# Building an interface on a peptidase inhibitor family I36 protein

## The surface to be covered

The target belongs to peptidase inhibitor family I36, and the chain used here may be one domain of a larger protein. The binder covers a target strand running from G106 to N110, the neighbouring strand residues W77 and L79, and a rim of loops: W34 and D35 on one side, G100 to A104 on the other. The surface offers broad aromatic rings (W34, W77, Y107), small greasy residues (I103, V109), exposed backbone and one acid, D35.

Target sequence: MRKMFSAAAAFATAATAVVAMSGAAQAAPADDSWDGCPYGAVCIYGQGVVPANNPHPTDVYYSYGAHNLSNQVGNHWVLNNQYGGASMSLCKGYNGTDCGTPIAQGYGVNADLTPINSITLNRP

The binder is a 66-residue minibinder. Its first strand (L2 to R7) pairs with the target's 106–110 strand, while its second helix (E50 to E61) lies over Y107 and the 100–104 loop.

Starting binder sequence: VLTIVVRVGDQRFVFTLDDDDDEDDLLAEFLDRAADAGQDPEEVRARAAEFLAQIRRWREEKRREQ

Predicted structure:
């Protein structure tokens, strides 16, 4: 069974949602938000929250470097809405140590943040 | 199993990454879905190499943890 079938259904829903927003939700050059994540930011959403359905991140980060997390239990969506080739990483240690692979701008992941104690916003 | 999203323009494409997925099949699915959604072909082509690189990074990370 293709796991994309569930994602394909979500894709069809997402495409329908884009069509439904076609008169109103234009991204202006200066306002390129993504499911409530401001342009230039990395955003974390609440446990079990789907950003497209509840576009209200609980944590928003702009500055390059490490940001320590607390009380992030279970699965959370993390969206990277940075620009210019910037990336971000989820780190098991505090202060940006023991980090996973970089996540490029325009990508997001639904990850178990329980073992994650910091993130890094990485310069391009 | 890792669930990811990629943004192209104002659209979102969600994928679930499994150990058994062929990277070329994932790329083909991304390209097909983006074209069906009416995205600019040049923008989609520019994202293709980045998409593969990101997928490969995630899969390599998973292998290191095993």
């Amino acid at each position: 069974m293709r796991k994309m079938f569930s994602a394909a259904a979500a894709f069809a829903t997402a495409a329908t949602a884009v069509v439904a927003m076609s008169g109103a939700a234009q991204a202006a050059p200066a306002d390129d938000s993504w499911d409530g994540c401001p342009y230039g930011a990395v955003c974390i959403y609440g446990q079990g929250v789907v950003p497209a359905n509840n576009p209200h991140p609980t944590d928003v980060y702009y500055s390059y470097g490490a940001h320590n997390l607390s009380n992030q239990v279970g699965n959370h969506w993390v969206l990277n809405n940075q620009y210019g080739g910037a990336s971000m990483s989820l780190c098991k240690g505090y202060n940006g140590t023991d980090c996973g692979t970089p996540i490029a701008q325009g990508y997001g992941v639904n990850a178990d943040l329980t073992p994650i104690n910091s993130i890094t916003l990485n310069r391009p | 199993v890792l669930t990811i999203v990629v943004r192209v323009g104002d659209q979102r494409f969600v994928f679930t990454l499994d150990d058994d997925d062929d990277e070329d099949d994932l790329l083909a699915e991304f390209l097909d879905r983006a074209a069906d959604a009416g995205q600019d072909p040049e923008e989609v082509r520019a994202r293709a190499a980045e998409f593969l690189a990101q997928i490969r990074r995630w899969r390599e990370e998973k292998r290191r943890e095993q």

The structures and the binding effects are both computed, the latter by scoring modelled interfaces; nothing here was measured. Each step is compared with the parent, the best design so far, and its swaps are carried forward only if predicted binding improves.

## The first strand's tip and the helix over Y107

Step 1 makes the swap L2V. The variant is predicted to bind worse. L2 sits at the start of the binder's first strand, resting against the target's V109. V2 only grazes that residue, probably because valine is the smaller side chain and covers less of a greasy neighbour.

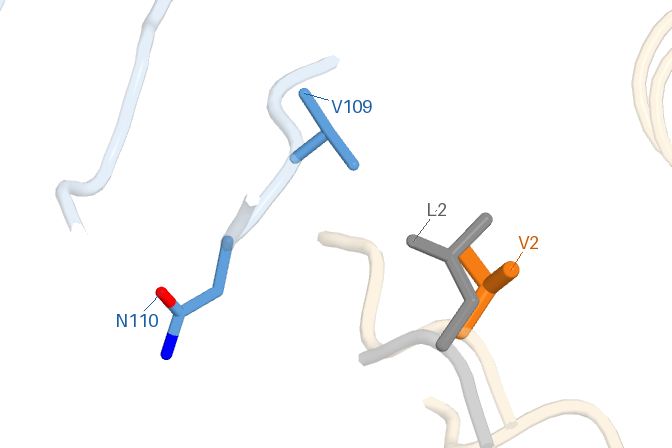
Close-up of L2V beside the target's V109 and N110, with the old side chain gray, the new one orange and the target's residues blue. These views use one predicted model apiece and draw its polar contacts as dashes; the text goes by what most predictions agree on, which may be fewer bonds.

Step 2 pairs F15Q with E50P. Predicted binding is reduced. Residue 15, on the second strand, has no steady target contact before or after. Residue 50, on the second helix, goes from lying against Y107 to grazing it, and the whole pose shifts. Proline fits poorly inside a helix, which may contribute, but the two swaps cannot be separated.

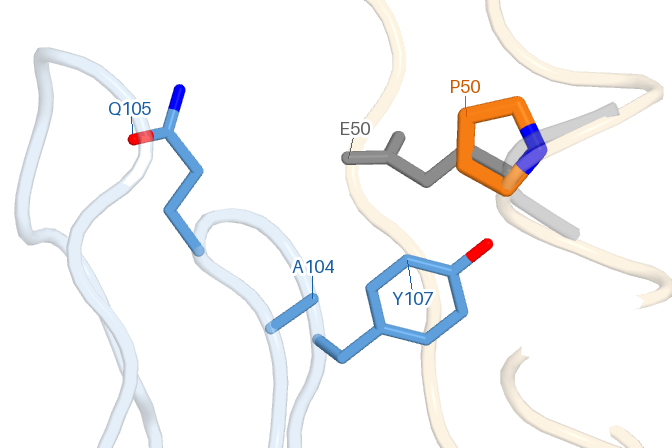
Close-up of E50P near the target's A104, Q105 and Y107.

Step 3 combines F13K and R57H. The pair is predicted to bind far worse. F13, on the second strand, doesn't steadily touch the target, and neither does K13. On the second helix, R57 rests against T101 and its side chain hydrogen-bonds to the backbone of P102; H57 keeps only the T101 contact. The pose moves too. Replacing a greasy ring with a charge at 13 may unsettle the binder itself, though the contacts cannot show this.

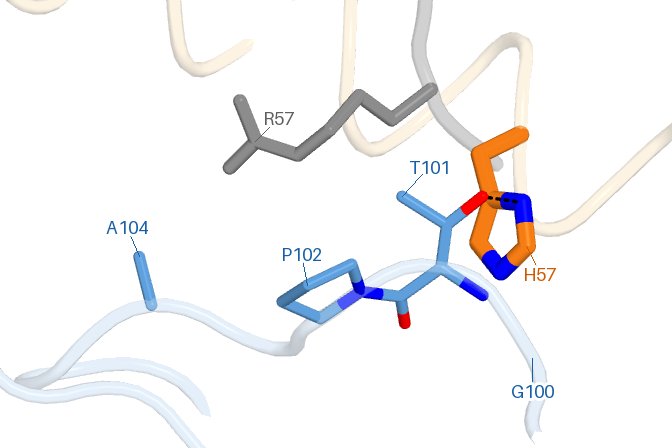
Close-up of R57H near the target's G100, T101, P102 and A104.

## Around W34 and the middle of the helix

Step 4 brings R7K and F51Y together. Predicted binding is improved, and both swaps enter the parent. On the first strand, R7 hydrogen-bonds through its side chain to N81 and to the backbone of D32 and S33. K7 gives up those bonds but still lies against W34 and G106 and keeps its backbone pairing with G106. On the helix, Y51 preserves the backbone hydrogen bond that F51 made to Y107. Elsewhere, T3 now rests against N110 and W58 against V109. This added packing may outweigh the lost bonds; which swap brings it is unresolved.

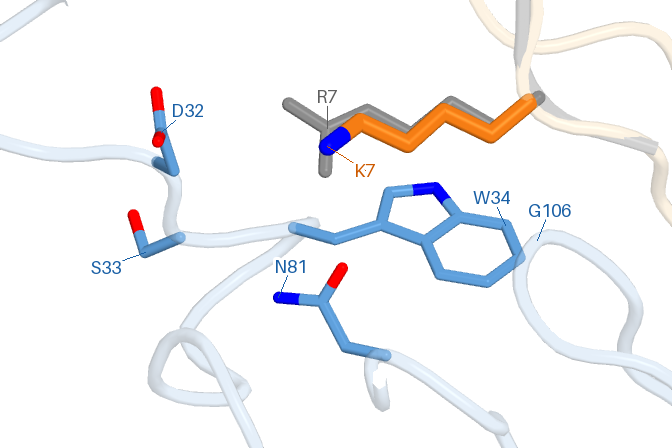
Close-up of R7K near the target's D32, S33, W34, N81 and G106.

Step 5 tries T3Y with R57I. The result is predicted to bind far worse. In the parent, T3 lies against W77 and N110 and pairs with N110 through its backbone, while R57 holds its contacts with T101 and P102. The variant's complex cannot be modelled reliably, so its contacts can't be read. Tyrosine's much greater bulk at position 3 is one possible cause.

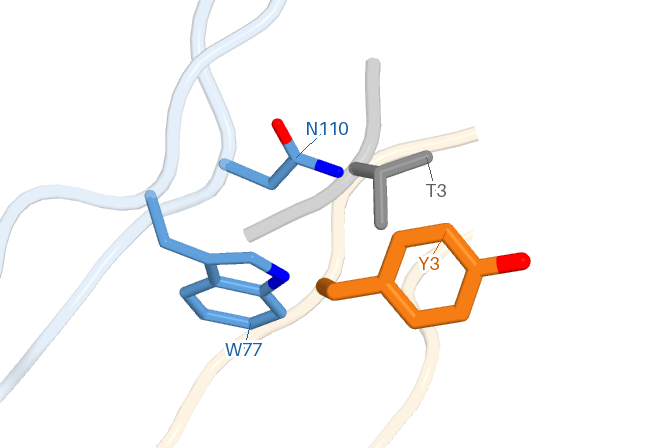
Close-up of T3Y near the target's W77 and N110.

Step 6 joins E50P to Q54M. Predicted binding is again reduced. E50 had been hydrogen-bonding to Y107 and lying against it; P50 only brushes A104 and Y107. Q54, one helical turn on, loses its side-chain hydrogen bonds to the backbone of P102 and A104, although M54 packs against T101, I103 and Y107. I4, R47 and Y51 gain contacts with Y107, but K7 leaves G106 and W58 leaves I103 and V109. Greasy methionine probably cannot replace glutamine's polar bonds, and the proline may add to the harm.

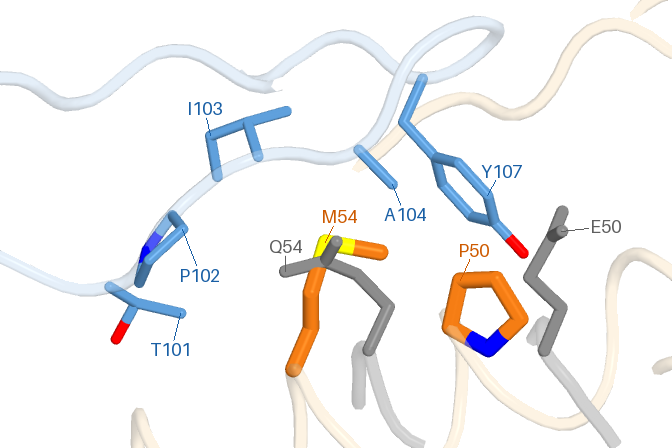
Close-up of Q54M and E50P near the target's T101, P102, I103, A104 and Y107.

## The helix over the 101–109 stretch

Step 7 makes Q54V and W58Y. Predicted binding is sharply reduced. The parent's Q54 bonds to the backbone of P102 and A104, and its W58 spreads over T101, I103, Y107 and V109. No dependable pose emerges for the variant. Both replacements are smaller, and valine also lacks glutamine's polar group, so lost coverage and lost bonding are both plausible.

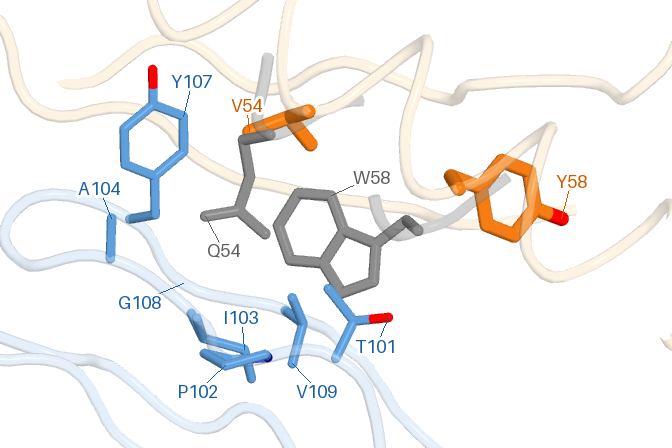
Close-up of Q54V and W58Y near the target's T101, P102, I103, A104, Y107, G108 and V109.

Step 8 introduces I4E and R47H. The variant is predicted to bind far worse. I4, on the first strand, lightly touches W77, G108 and V109; R47, on the helix, lightly touches G106 and Y107. The model does not settle on a trustworthy complex with the new residues. A negative charge at 4 probably suits this largely greasy patch badly, but the effect of R47H is mixed in.

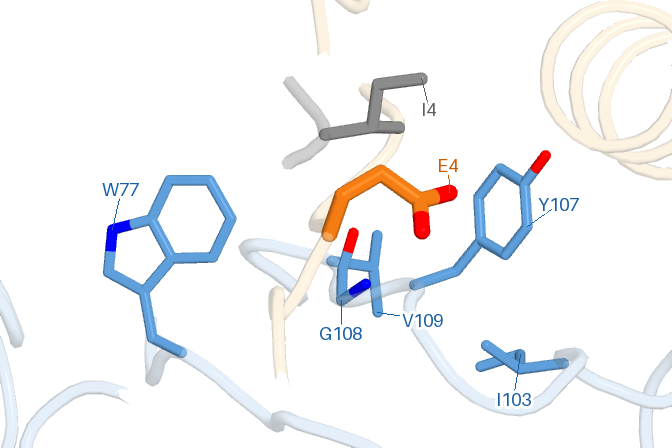
I4E, laid onto the earlier design's pose, near the target's W77, I103, Y107, G108 and V109.

Step 9 pairs K7R with W58Y. Predicted binding drops a long way. R7 recovers its bonds to N81 and to the backbone of D32 and S33, while keeping W34 and G106. Y58, however, only skims T101, losing I103, Y107 and V109. Q54 also drops its bond to A104, despite new contacts from I4 and R47 to Y107 and from E50 to A104. Tyrosine's smaller surface may explain the lost coverage, though the arginine cannot be excluded as a cause.

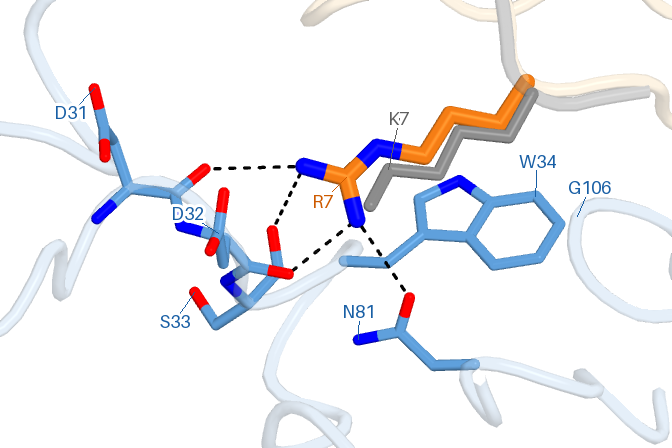
Close-up of K7R, with the old binder laid onto the new pose, near the target's D31, D32, S33, W34, N81 and G106.

Step 10 makes L2I and E61Q. The pair is predicted to bind far worse. I2 grazes V109 just as the parent's L2 does. Q61, near the helix's far end, keeps E61's contacts with G100 and T101, including the side-chain bond to T101's backbone. T3 does lose N110 and W58 loses V109, but these changes hardly explain so large a drop.

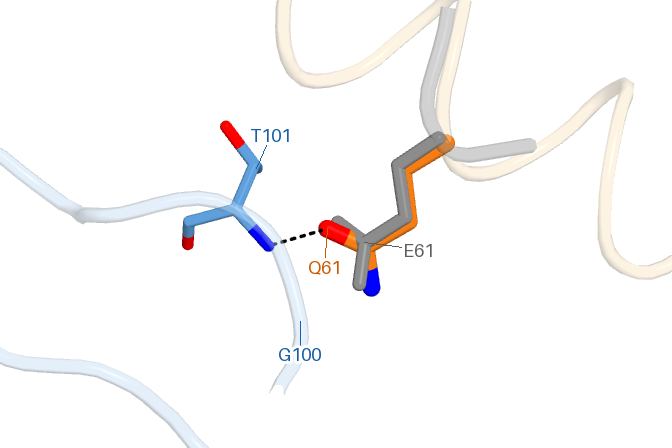
Close-up of E61Q near the target's G100 and T101.

Step 11 tries Q54Y with E65S. Predicted binding is much reduced. Y54 rests against T101 and I103 but loses glutamine's two backbone bonds and its contact with Y107. At the helix's end, S65 cannot form E65's salt bridge with the target's K92. I4 and R47 gain contacts with Y107, and R47 bonds to G106's backbone, yet W58 loses I103 and V109, and E61 loses its packing on T101. The lost polar partnerships are a likely factor, but they belong to two different swaps.

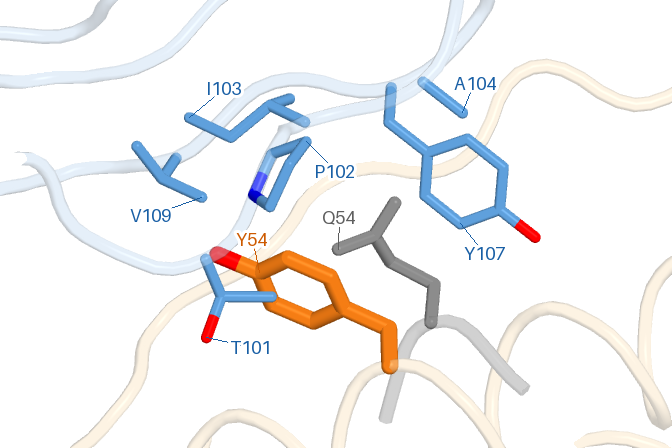
Close-up of Q54Y near the target's T101, P102, I103, A104, Y107 and V109.

## The D35 corner and the helix's end

Step 12 combines R12N and E50W. The variant is predicted to bind far worse. R12, on the second strand, forms a salt bridge with D35 and rests against the target's A52. N12 instead hydrogen-bonds to W34 and D35. W50 lies against A104 and Y107 but loses glutamate's bond to Y107. R47 and E61 gain hydrogen bonds, while Q54 loses A104, W58 loses I103 and E61 loses G100. Uncharged asparagine cannot replace a salt bridge, which may matter here, though E50W shares the blame.

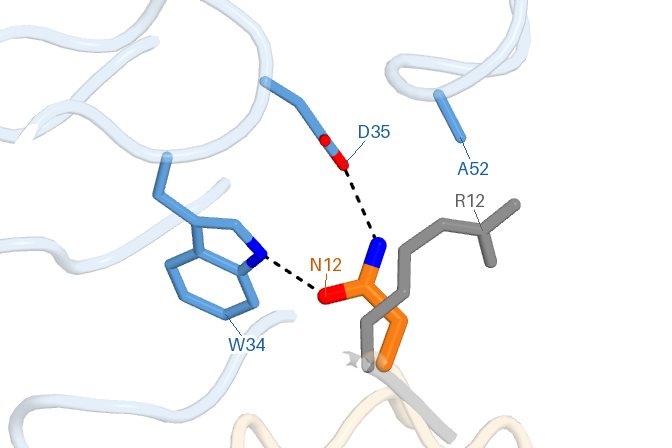
Close-up of R12N near the target's W34, D35 and A52.

Step 13 makes Q54S and E61D. Predicted binding falls heavily. The parent's side chains at both positions bond to loop backbone: Q54 to P102 and A104, E61 to T101. The new complex cannot be placed with confidence. Both replacements are shorter, so they may fail to reach the loop.

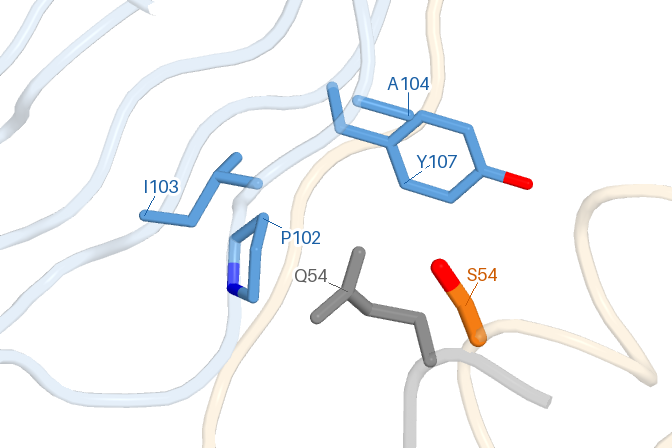
Close-up of Q54S near the target's P102, I103, A104 and Y107.

Step 14 makes E65L alone. The swap is predicted to bind far worse. L65 has no steady target contact, so the salt bridge to K92 disappears, and T3 loses its packing on N110. Leucine carries no charge to pair with lysine, a plausible reason for at least part of the fall.

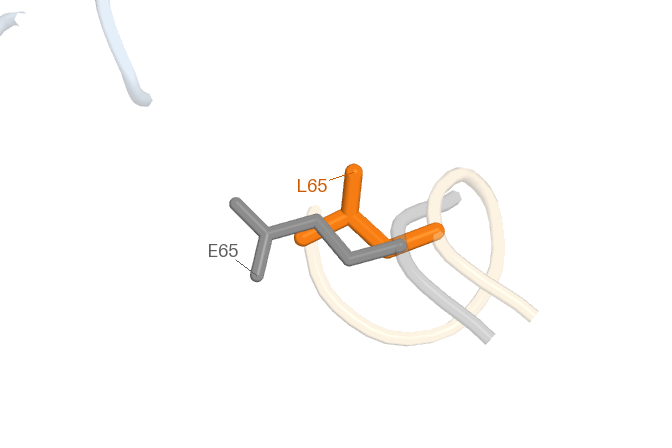
Close-up of E65L, with the old binder laid onto the new pose and no target residue close enough to be drawn.

## The loop at 18 and the first strand

Step 15 makes D18G alone. It is predicted to bind better, and G18 joins the parent. This loop residue touches nothing on the target before or after. L2 now settles against V109, while T3 loses N110. Glycine's flexibility might let the binder adjust, but the contacts do not establish why binding improves.

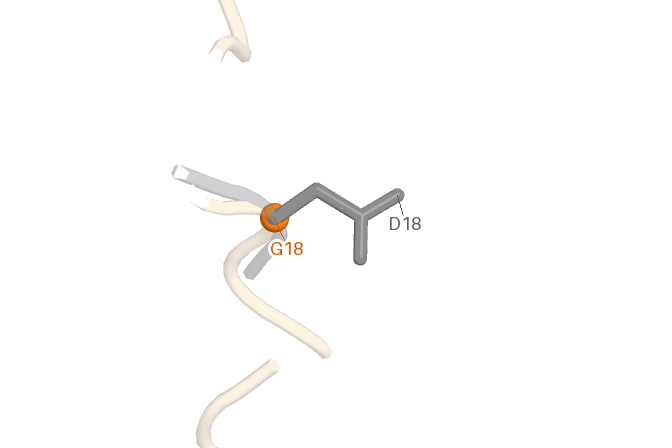
Close-up of D18G, with the old binder laid onto the new pose and no target residue close enough to be drawn.

Step 16 pairs T3E with R57A. Predicted binding is improved, and both swaps are kept. E3 retains T3's packing on W77 and backbone pairing with N110, and adds a hydrogen bond to N110. A57 only grazes T101 and gives up arginine's bond to P102's backbone. The longer, polar glutamate may suit polar N110, but the pair doesn't show how much either swap contributes.

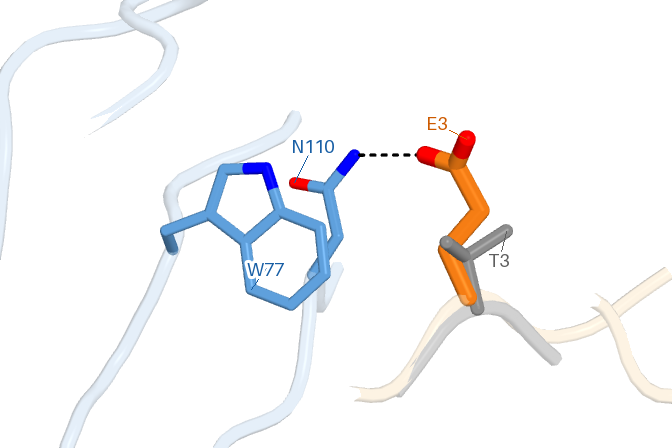
Close-up of T3E near the target's W77 and N110.

Step 17 combines I4V and D36R. The variant is predicted to bind far worse. V4 makes the same light contacts with W77, G108 and V109 as I4, and residue 36, on the first helix, touches no target residue in either form. Yet Q54 loses Y107, and W58 loses both I103 and Y107. That lost packing fits the fall, but the contacts don't reveal which swap causes it.

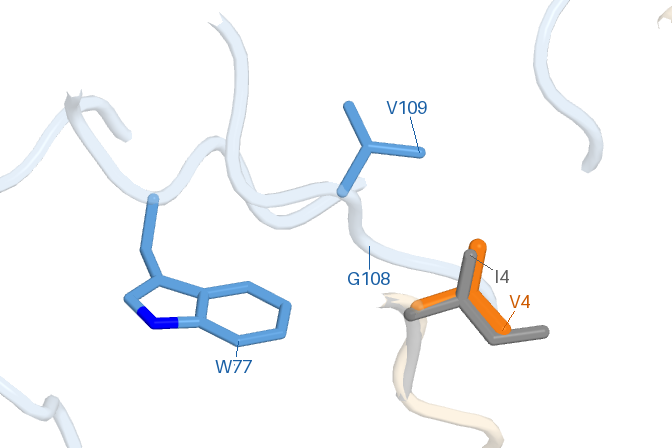
Close-up of I4V near the target's W77, G108 and V109.

The best design is therefore the one from step 16, carrying T3E, R7K, D18G, F51Y and R57A. It is predicted to bind far better than the starting binder.

Final binder sequence: VLEIVVKVGDQRFVFTLGDDDDEDDLLAEFLDRAADAGQDPEEVRARAAEYLAQIRAWREEKRREQ

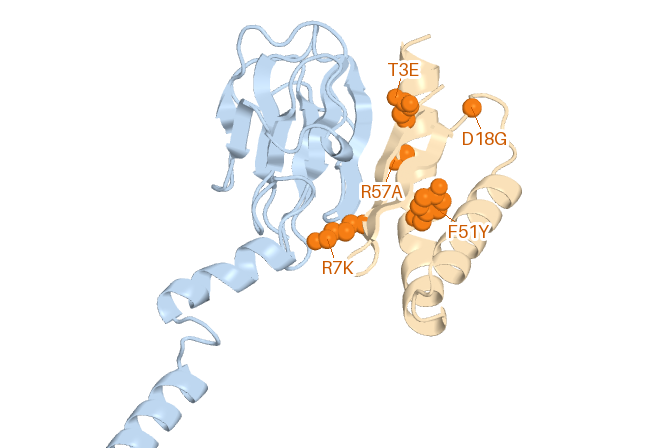
The whole final complex, with the target pale blue, the binder pale orange and the side chains that differ from the start shown as orange spheres.

## What this target wants from a binder

The predictions favor a first strand that pairs with the target's G106, G108 and N110 and carries side chains matched to each neighbour. Position 2 favors leucine against V109: valine alone is predicted to be worse, and isoleucine fares badly alongside another swap. Position 3 accepts glutamate, which adds a bond to N110, whereas tyrosine appears only in a failing pair. Isoleucine is the safer choice at 4, since neither glutamate nor valine appears in an improved design. Position 7 favors a long, positively charged residue against W34; lysine is in the best design, but its edge over arginine is not isolated.

On the helix, glutamine at 54 looks valuable for its bonds to the 102–104 loop: every replacement tried, whether greasy, aromatic or short, accompanies a loss. A broad tryptophan at 58 covers T101, I103, Y107 and V109, and tyrosine there accompanies two large losses. Glutamate is favored at 50 and 61, and proline is best avoided at 50, though none of these swaps was tested alone. Position 57 is more tolerant: alanine sits in the best design, so arginine's bond to P102 is not essential.

At the edges, arginine at 12 suits acidic D35. Glutamate at 65 is worth keeping, since leucine alone is predicted to be much worse, although its bridge to K92 is not among the final design's steady contacts. Finally, D18G shows that a residue away from the interface can still matter to predicted binding.